# Side-chain swaps in a minibinder against Roseburia redox-active disulfide protein 2

Target, redox-active disulfide protein 2 from an unclassified Roseburia (possibly one domain): MKKELLNVKVVGRGCDKYFELLGIVQKAFHNKKQMVTIEEVNNEKEISRLGIRQMPALLVDGRMVVQGTTFETGMVMNALKEM

Starting minibinder, 74 residues: SRRTVGLMIDFAQATLISLKSAVEEGQKKAAQAYARRARRAILRVRRTGYDVKRTIREMMRQLRKGERLIKLIP

This is the structural model for those sequences.
């Protein structure tokens, strides 16, 4: 079976913390050998369907890595390294 | 807000750095994806209406250079 793309969803509405998270994600996957897509999810229907209760949120292949505004750059980078 | 626009610019610039790296490494599909992402990010900054014209021009110059170089990748 061929290796699939890593799907990354950054969920939220365009506030400071949303774009902060988006920037961290872009930097974390810079020069990764694995193909990565970054999908921005901003639609209320999609957000509700994903079960997101706190925004912004970060999902990697469906797993919740970050939820809410208390994240820091180092915390997010370390979490993404373990995936 | 002005802080939000700054963060939007940071994302666009980080994406342009990834574009440059992908081009230098000859990774055509990755470079094409980064170029699309960067374009959307730059246009988003422009739509805010904030007076950051010099920054937008510089980012667009980098994007267009990257797009031209993508065409040279086998």
């Amino acid at each position: 079976m061929k290796k699939e793309l890593l799907n990354v969803k950054v969920v939220g509405r365009g506030c400071d913390k949303y774009f902060e998270l988006l920037g961290i994600v872009q930097k974390a996957f810079h020069n990764k050998k694995q193909m990565v897509t970054i999908e921005e999810v901003n639609n209320e229907k999609e957000i509700s369907r994903l079960g997101i209760r706190q925004m912004p949120a970060l999902l990697v292949d469906g797993r919740m890595v970050v939820q809410g505004t208390t994240f820091e750059t180092g915390m997010v980078m370390n979490a993404l390294k373990e995936m | 807000s002005r802080r939000t626009v700054g963060l939007m610019i940071d994302f666009a610039q980080a994406t342009l750095i990834s574009l440059k790296s992908a081009v230098e490494e000859g990774q055509k599909k990755a470079a094409q994806a980064y170029a699309r992402r960067a374009r959307r990010a730059i246009l988003r900054v422009r739509r805010t209406g904030y007076d950051v014209k010099r920054t937008i021009r510089e980012m667009m110059r980098q994007l267009r250079k990257g797009e031209r170089l993508i065409k040279l990748i086998p």

The site ran along a target helix bearing D16, F19, L22, G23, Q26 and K27, through a loop containing H30, and onto a strand spanning M35 to E40. The binder faced it with helices 1 and 2. All structures and binding effects were computed, not measured. Each design was made from the best one so far, called the parent.

## 1. L7→H

Binder L7, in helix 1, rested against target D16 and F19. The L7→H variant was predicted to bind far more weakly than the parent and was dropped. H7 hydrogen-bonded to target D16 and touched F19 and E20, while binder T4 lost a hydrogen bond to D16. The contacts alone did not explain so large a loss.

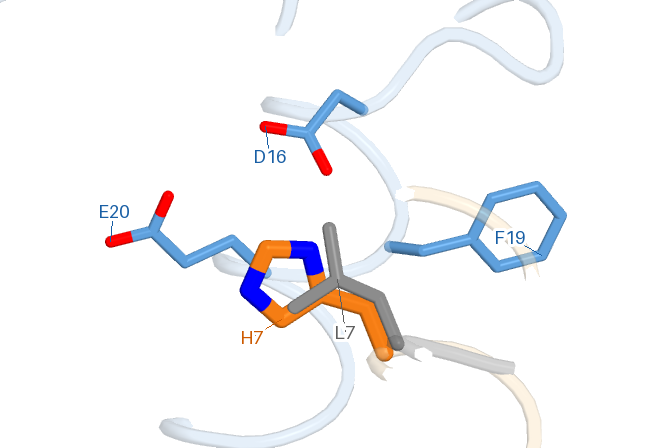
L7→H is shown with target D16, F19 and E20 (old side chain gray, new one orange, target residues blue). Each close-up shows one of several predicted models, with close polar atoms joined by dashes; some don't hold up in repeat predictions, and the text doesn't count them.

## 2. I17→P

Binder I17, in helix 1, grazed target H30. As a result of I17→P, predicted affinity decreased, and the parent was kept. P17 remained marginal to H30, and binder A14 lost contact with target K27. Proline, lacking a backbone amide hydrogen, probably disturbed the helix.

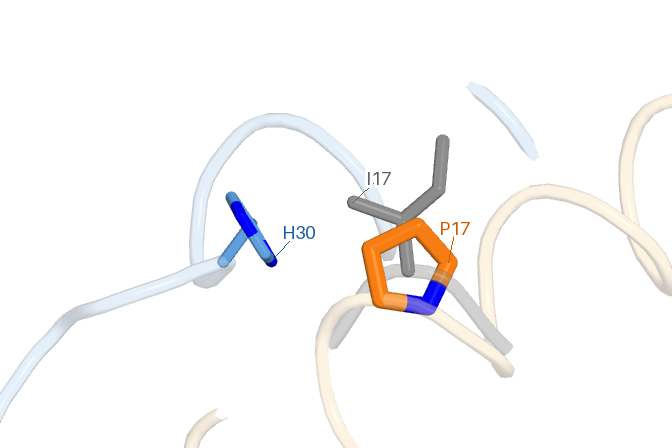
I17→P is shown beside target H30.

## 3. A14→W + T15→Q + A30→L

In helix 1, binder A14 touched target K27 and binder T15 touched target Q26; A30, in helix 2, skimmed target M35. With these swaps, modelled affinity fell steeply, and none was kept. W14 lay against target Q26, K27 and H30, Q15 hydrogen-bonded to Q26, and L30 reached target L5 and M35. The binder shifted, losing its T4 backbone hydrogen bond to target D16 and its R37 bond to Q26. The combined bulk may have displaced it.

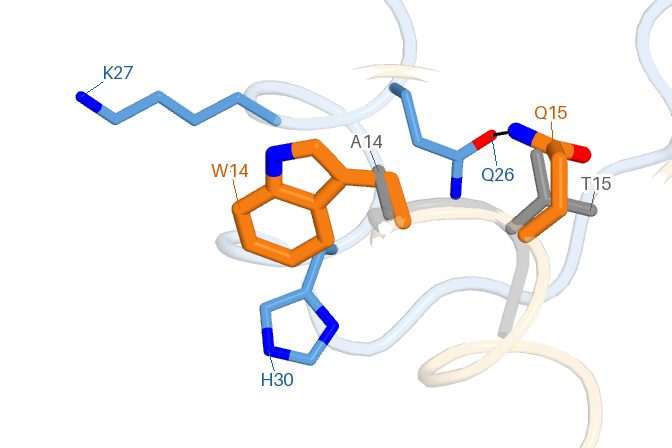
A14→W + T15→Q is shown with target Q26, K27 and H30, the old binder overlaid on the new pose.

## 4. R3→H + L7→W + E25→Q

Along helix 1, binder R3 formed a salt bridge with target D16, L7 touched target D16 and F19, and E25 brushed target N31. The variant looked like a far worse binder in the prediction and was discarded. It could not be placed reliably on the target. Losing the salt bridge or crowding position 7 could have contributed.

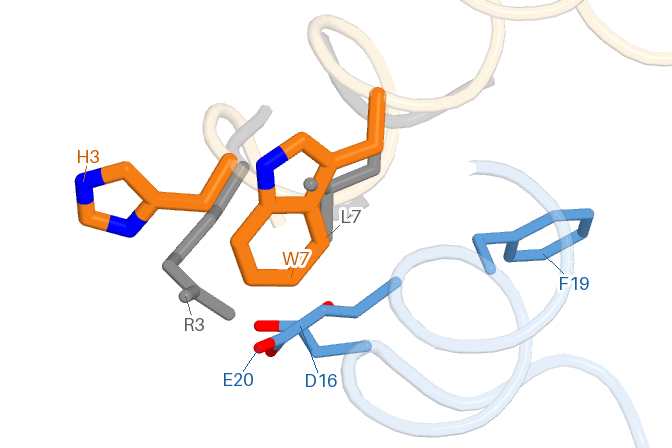
R3→H + L7→W is shown with target D16, F19 and E20.

## 5. F11→M

Binder F11, midway along helix 1, sat against target L22 and Q26. F11→M pushed predicted binding sharply downward, so the parent stood. No dependable binding geometry emerged. A flexible methionine presumably could not replace the broad, rigid face of the ring.

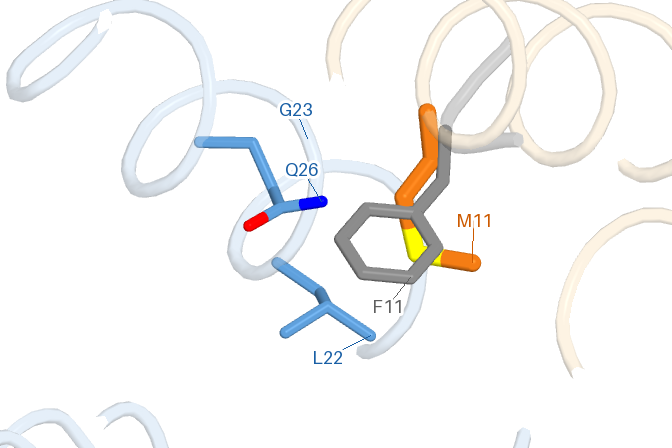
F11→M is shown with target L22, G23 and Q26.

## 6. F11→Y + E25→Q + A30→S

Binder F11 contacted target L22 and Q26, while binder E25 and A30 only grazed target N31 and M35, respectively. Per the model, binding moved upward, and this design became the parent. Y11 preserved the ring's contacts, binder Q25 and S21 hydrogen-bonded to N31, and S30 stayed at the edge of M35. Adding polar contacts while retaining an aromatic ring may have helped, but no single swap could be credited.

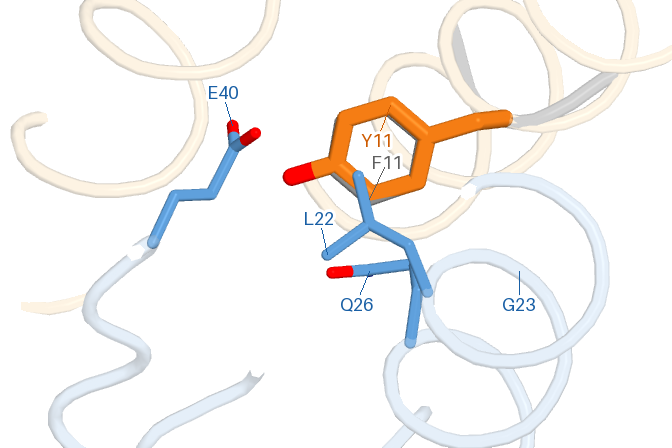
F11→Y is shown with target L22, G23, Q26 and E40.

## 7. A14→F + T15→L + M59→L

Binder A14 and T15 now scarcely reached target Q26, and M59, in helix 3, had no persistent target contact. The variant was expected to bind far more weakly than the parent and was dropped. F14 met target Q26 and K27, L15 met Q26, and L59 stayed unengaged. Hydrophobic bulk may have suited these polar partners poorly, although an effect within the binder's fold was also possible.

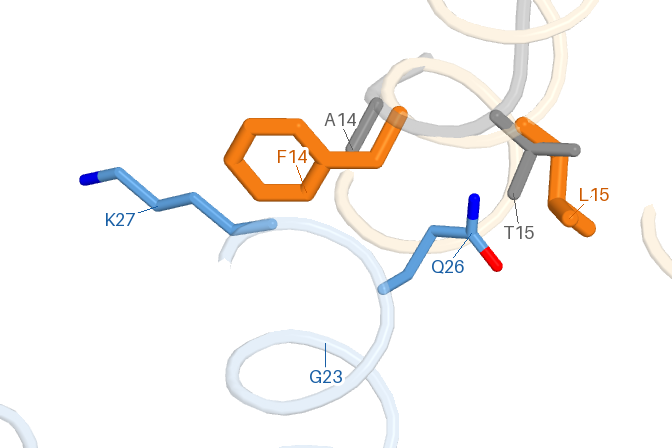
A14→F + T15→L is shown with target G23, Q26 and K27.

## 8. A14→M

Binder A14 lay at the fringe of target Q26. After A14→M, predicted affinity held about level, and alanine was retained. M14 reached target G23, and binder L7 gained contact with target E20. There appeared to be room for a flexible side chain, but little reward for filling it.

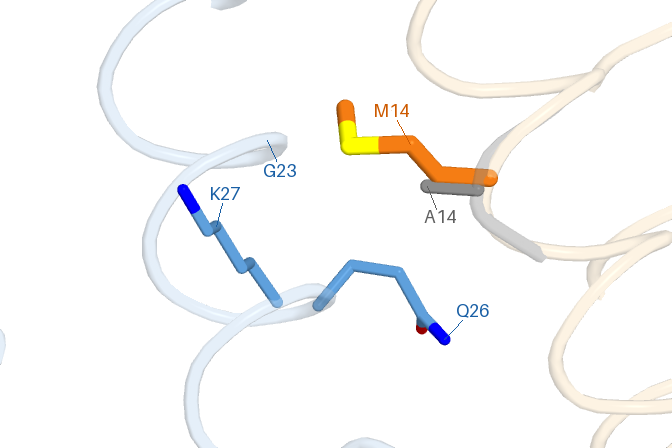
A14→M is shown with target G23, Q26 and K27.

## 9. R37→Q

Binder R37, in helix 2, hydrogen-bonded to target Q26 and leaned on I38. Through R37→Q, computed affinity rose, giving a new parent. Q37 kept the Q26 bond and added another to the I38 backbone. Binder Y11 gained contact with target G23 and I38, and binder A14 with Q26, although the bonds to target N31 disappeared. The shorter amide, both donor and acceptor, probably fitted better between the target's helix and strand.

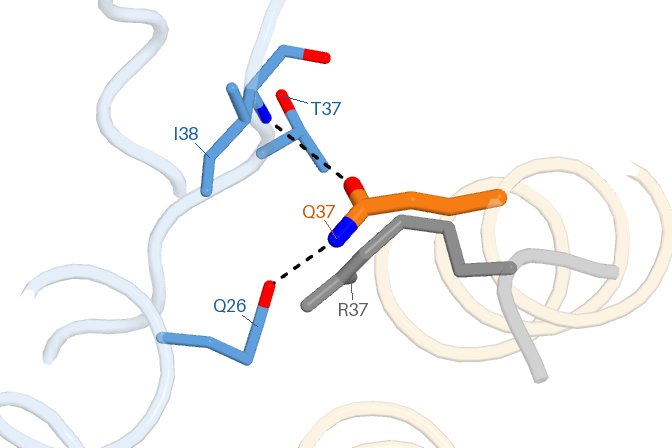
R37→Q is shown with target Q26, T37 and I38.

## 10. L7→V + M8→N + R44→H

Binder L7 touched target D16, and binder M8 and R44 touched target F19; R44, in helix 2, also formed a salt bridge with target E40. As modelled, the variant looked like a much worse binder and was set aside. Its placement was too uncertain to assign contacts. Reduced nonpolar cover for F19 and loss of the charge pair were plausible causes.

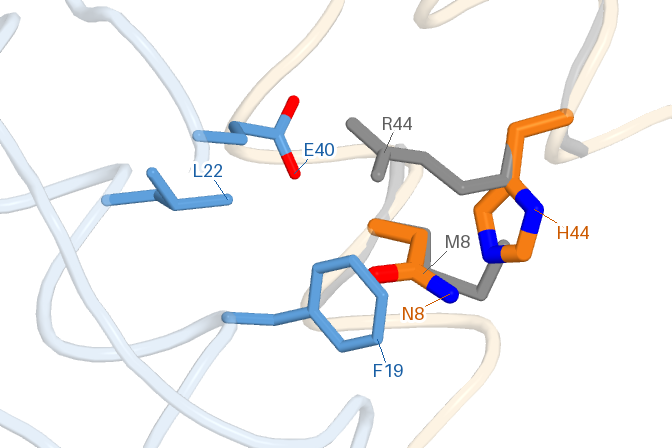
M8→N + R44→H is shown with target F19, L22 and E40, the variant overlaid on the parent's pose.

## 11. I17→Y + A22→W + R44→H

Binder I17 and A22, in helix 1, contacted target H30 and M35, respectively, while binder R44 engaged target F19 and E40. The swaps drove predicted binding far downward and were not kept. Y17, W22 and H44 still met H30, M35 and F19, but the E40 salt bridge vanished. Target D16 also lost its salt bridge with binder R3 and its backbone hydrogen bond with binder T4. Weaker anchoring at both acidic residues was a likely cause, though no swap was isolated.

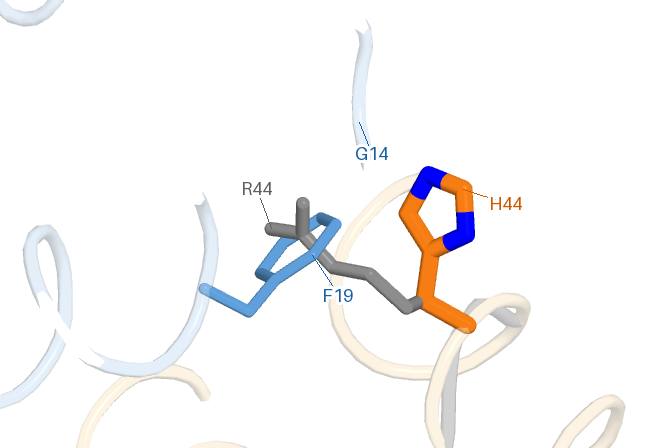
R44→H is shown with target G14 and F19, the old binder overlaid on the new pose.

## 12. L7→H

In this parent, binder L7 rested only against target D16. Per the model, binding after L7→H moved neither clearly up nor down, and leucine stayed. As in design 1, H7 bonded to D16 and touched target F19 and E20, while binder T4 lost a hydrogen bond to D16. Similar contacts thus accompanied very different outcomes, suggesting that the swap's cost depended on the rest of the interface.

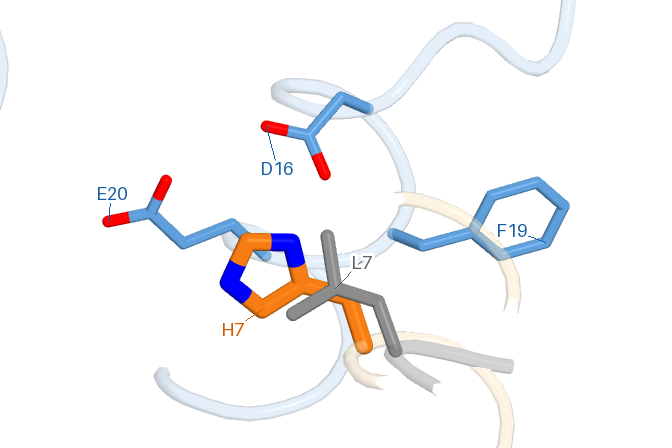
L7→H is shown with target D16, F19 and E20.

## 13. A14→L + I17→Q + Y34→H

Binder A14 touched target Q26 and K27 and made a backbone hydrogen bond to H30, which binder I17 also contacted. Y34, in helix 2, covered target M35 and V36 and bonded to the V36 backbone. The variant was predicted to bind more weakly and was dropped. L14 met target G23, Q26 and K27, Q17 hardly reached H30, and H34 traded the strand for a hydrogen bond to Q26. Binder Y11 lost target G23 and I38. The lost packing probably outweighed the gains.

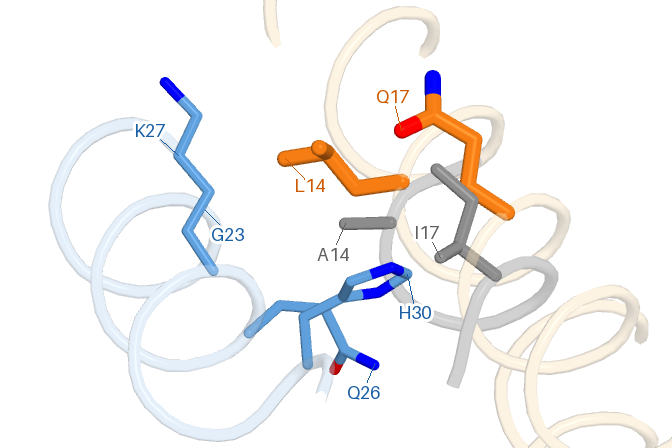
A14→L + I17→Q is shown with target G23, Q26, K27 and H30.

## 14. Y11→W

Binder Y11 nestled among target L22, G23, Q26 and I38. As a result of Y11→W, computed affinity decreased greatly, and tyrosine was kept. W11 retained those partners except G23, but binder A14 lost target K27, and binder A14 and S18 lost their hydrogen bonds to target H30. The larger ring may have levered helix 1 away from the loop.

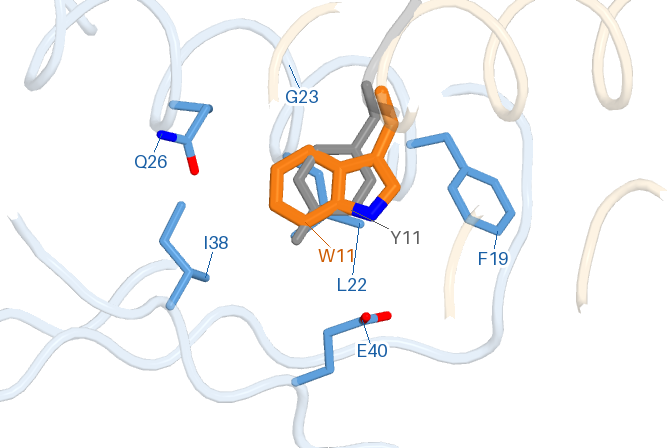
Y11→W is shown with target F19, L22, G23, Q26, I38 and E40.

## 15. L7→M + Y11→I + R40→P

Binder L7 touched target D16, Y11 spanned target L22, G23, Q26 and I38, and R40, in helix 2, brushed target E40. With these swaps, predicted affinity fell sharply, leaving the parent in place. M7 contacted target D16, F19 and E20, I11 reached only target F19 and L22, and P40 made no lasting contact. Binder T4 lost its backbone bond to D16. Removing the ring and putting proline in a helix were both plausible liabilities.

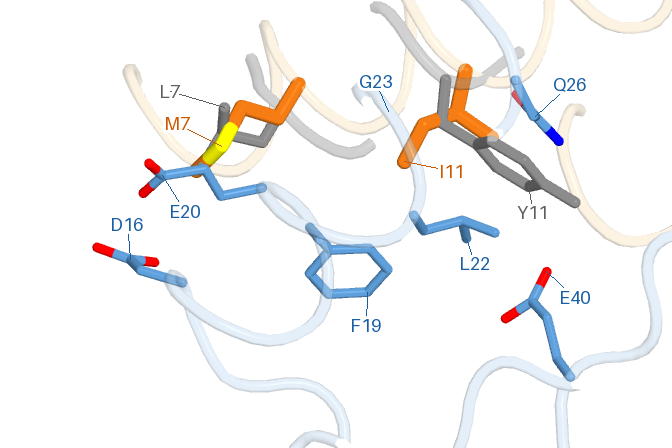
L7→M + Y11→I is shown with target residues including D16, F19, L22 and Q26.

## 16. S30→N

Binder S30, early in helix 2, sat against target M35. In the prediction, S30→N looked like a worse binder and was not carried forward. N30 still touched M35, but binder Q27 lost its hydrogen bond to the target K33 backbone, and binder Y11 lost target I38. The larger side chain may have hindered close approach.

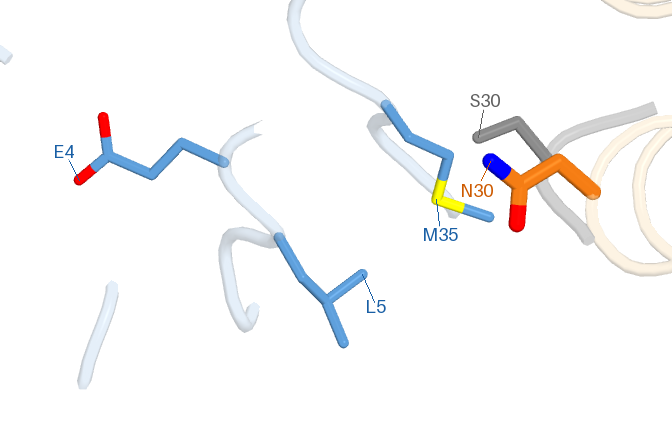
S30→N is shown with target E4, L5 and M35.

## 17. Y34→T

Binder Y34 lay across target M35 and V36, hydrogen-bonding to the V36 backbone. Y34→T pushed modelled binding downward, and the parent was retained. T34 had no stable target contact, while binder Y11 lost target I38 and binder Q27 lost M35. Threonine was probably too short to reach the strand.

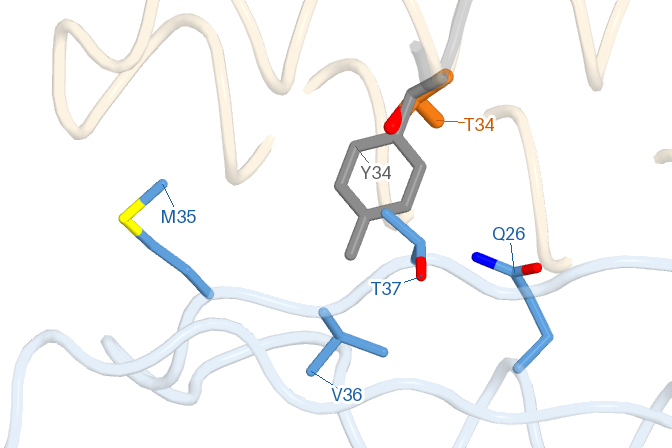
Y34→T is shown with target Q26, M35, V36 and T37.

## Final design and target preferences

Design 9 was best overall. It carried F11→Y + E25→Q + A30→S + R37→Q and was predicted to bind far better than the start, with a confidently modelled interface.

Final sequence: SRRTVGLMIDYAQATLISLKSAVEQGQKKSAQAYARQARRAILRVRRTGYDVKRTIREMMRQLRKGERLIKLIP

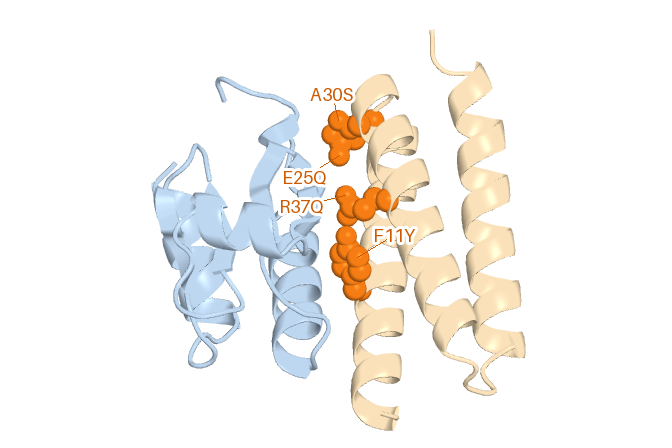
The final complex is shown with the target pale blue, the binder pale orange and side chains differing from the start as orange spheres.

The predictions favored a single aromatic ring at binder position 11, against target L22 and Q26; methionine and tryptophan each did far worse. Along the target strand, they favored side chains able to hydrogen-bond to its backbone: glutamine over arginine at binder position 37, and tyrosine over threonine at 34. At binder position 30, beside target M35, small serine was preferred to asparagine.

The best model also paired binder R3 and T4 with target D16, binder R44 with target E40, binder M8 with target F19, and binder S18 with target Q26 and H30, though none of these was varied alone. Histidine at binder position 7 was tolerated only in the later parent, and methionine at 14 brought no predicted gain. The predictions argued against helical proline and, less directly because the swaps were combined, against aromatic bulk at binder position 14 or removal of the arginines facing target D16 and E40.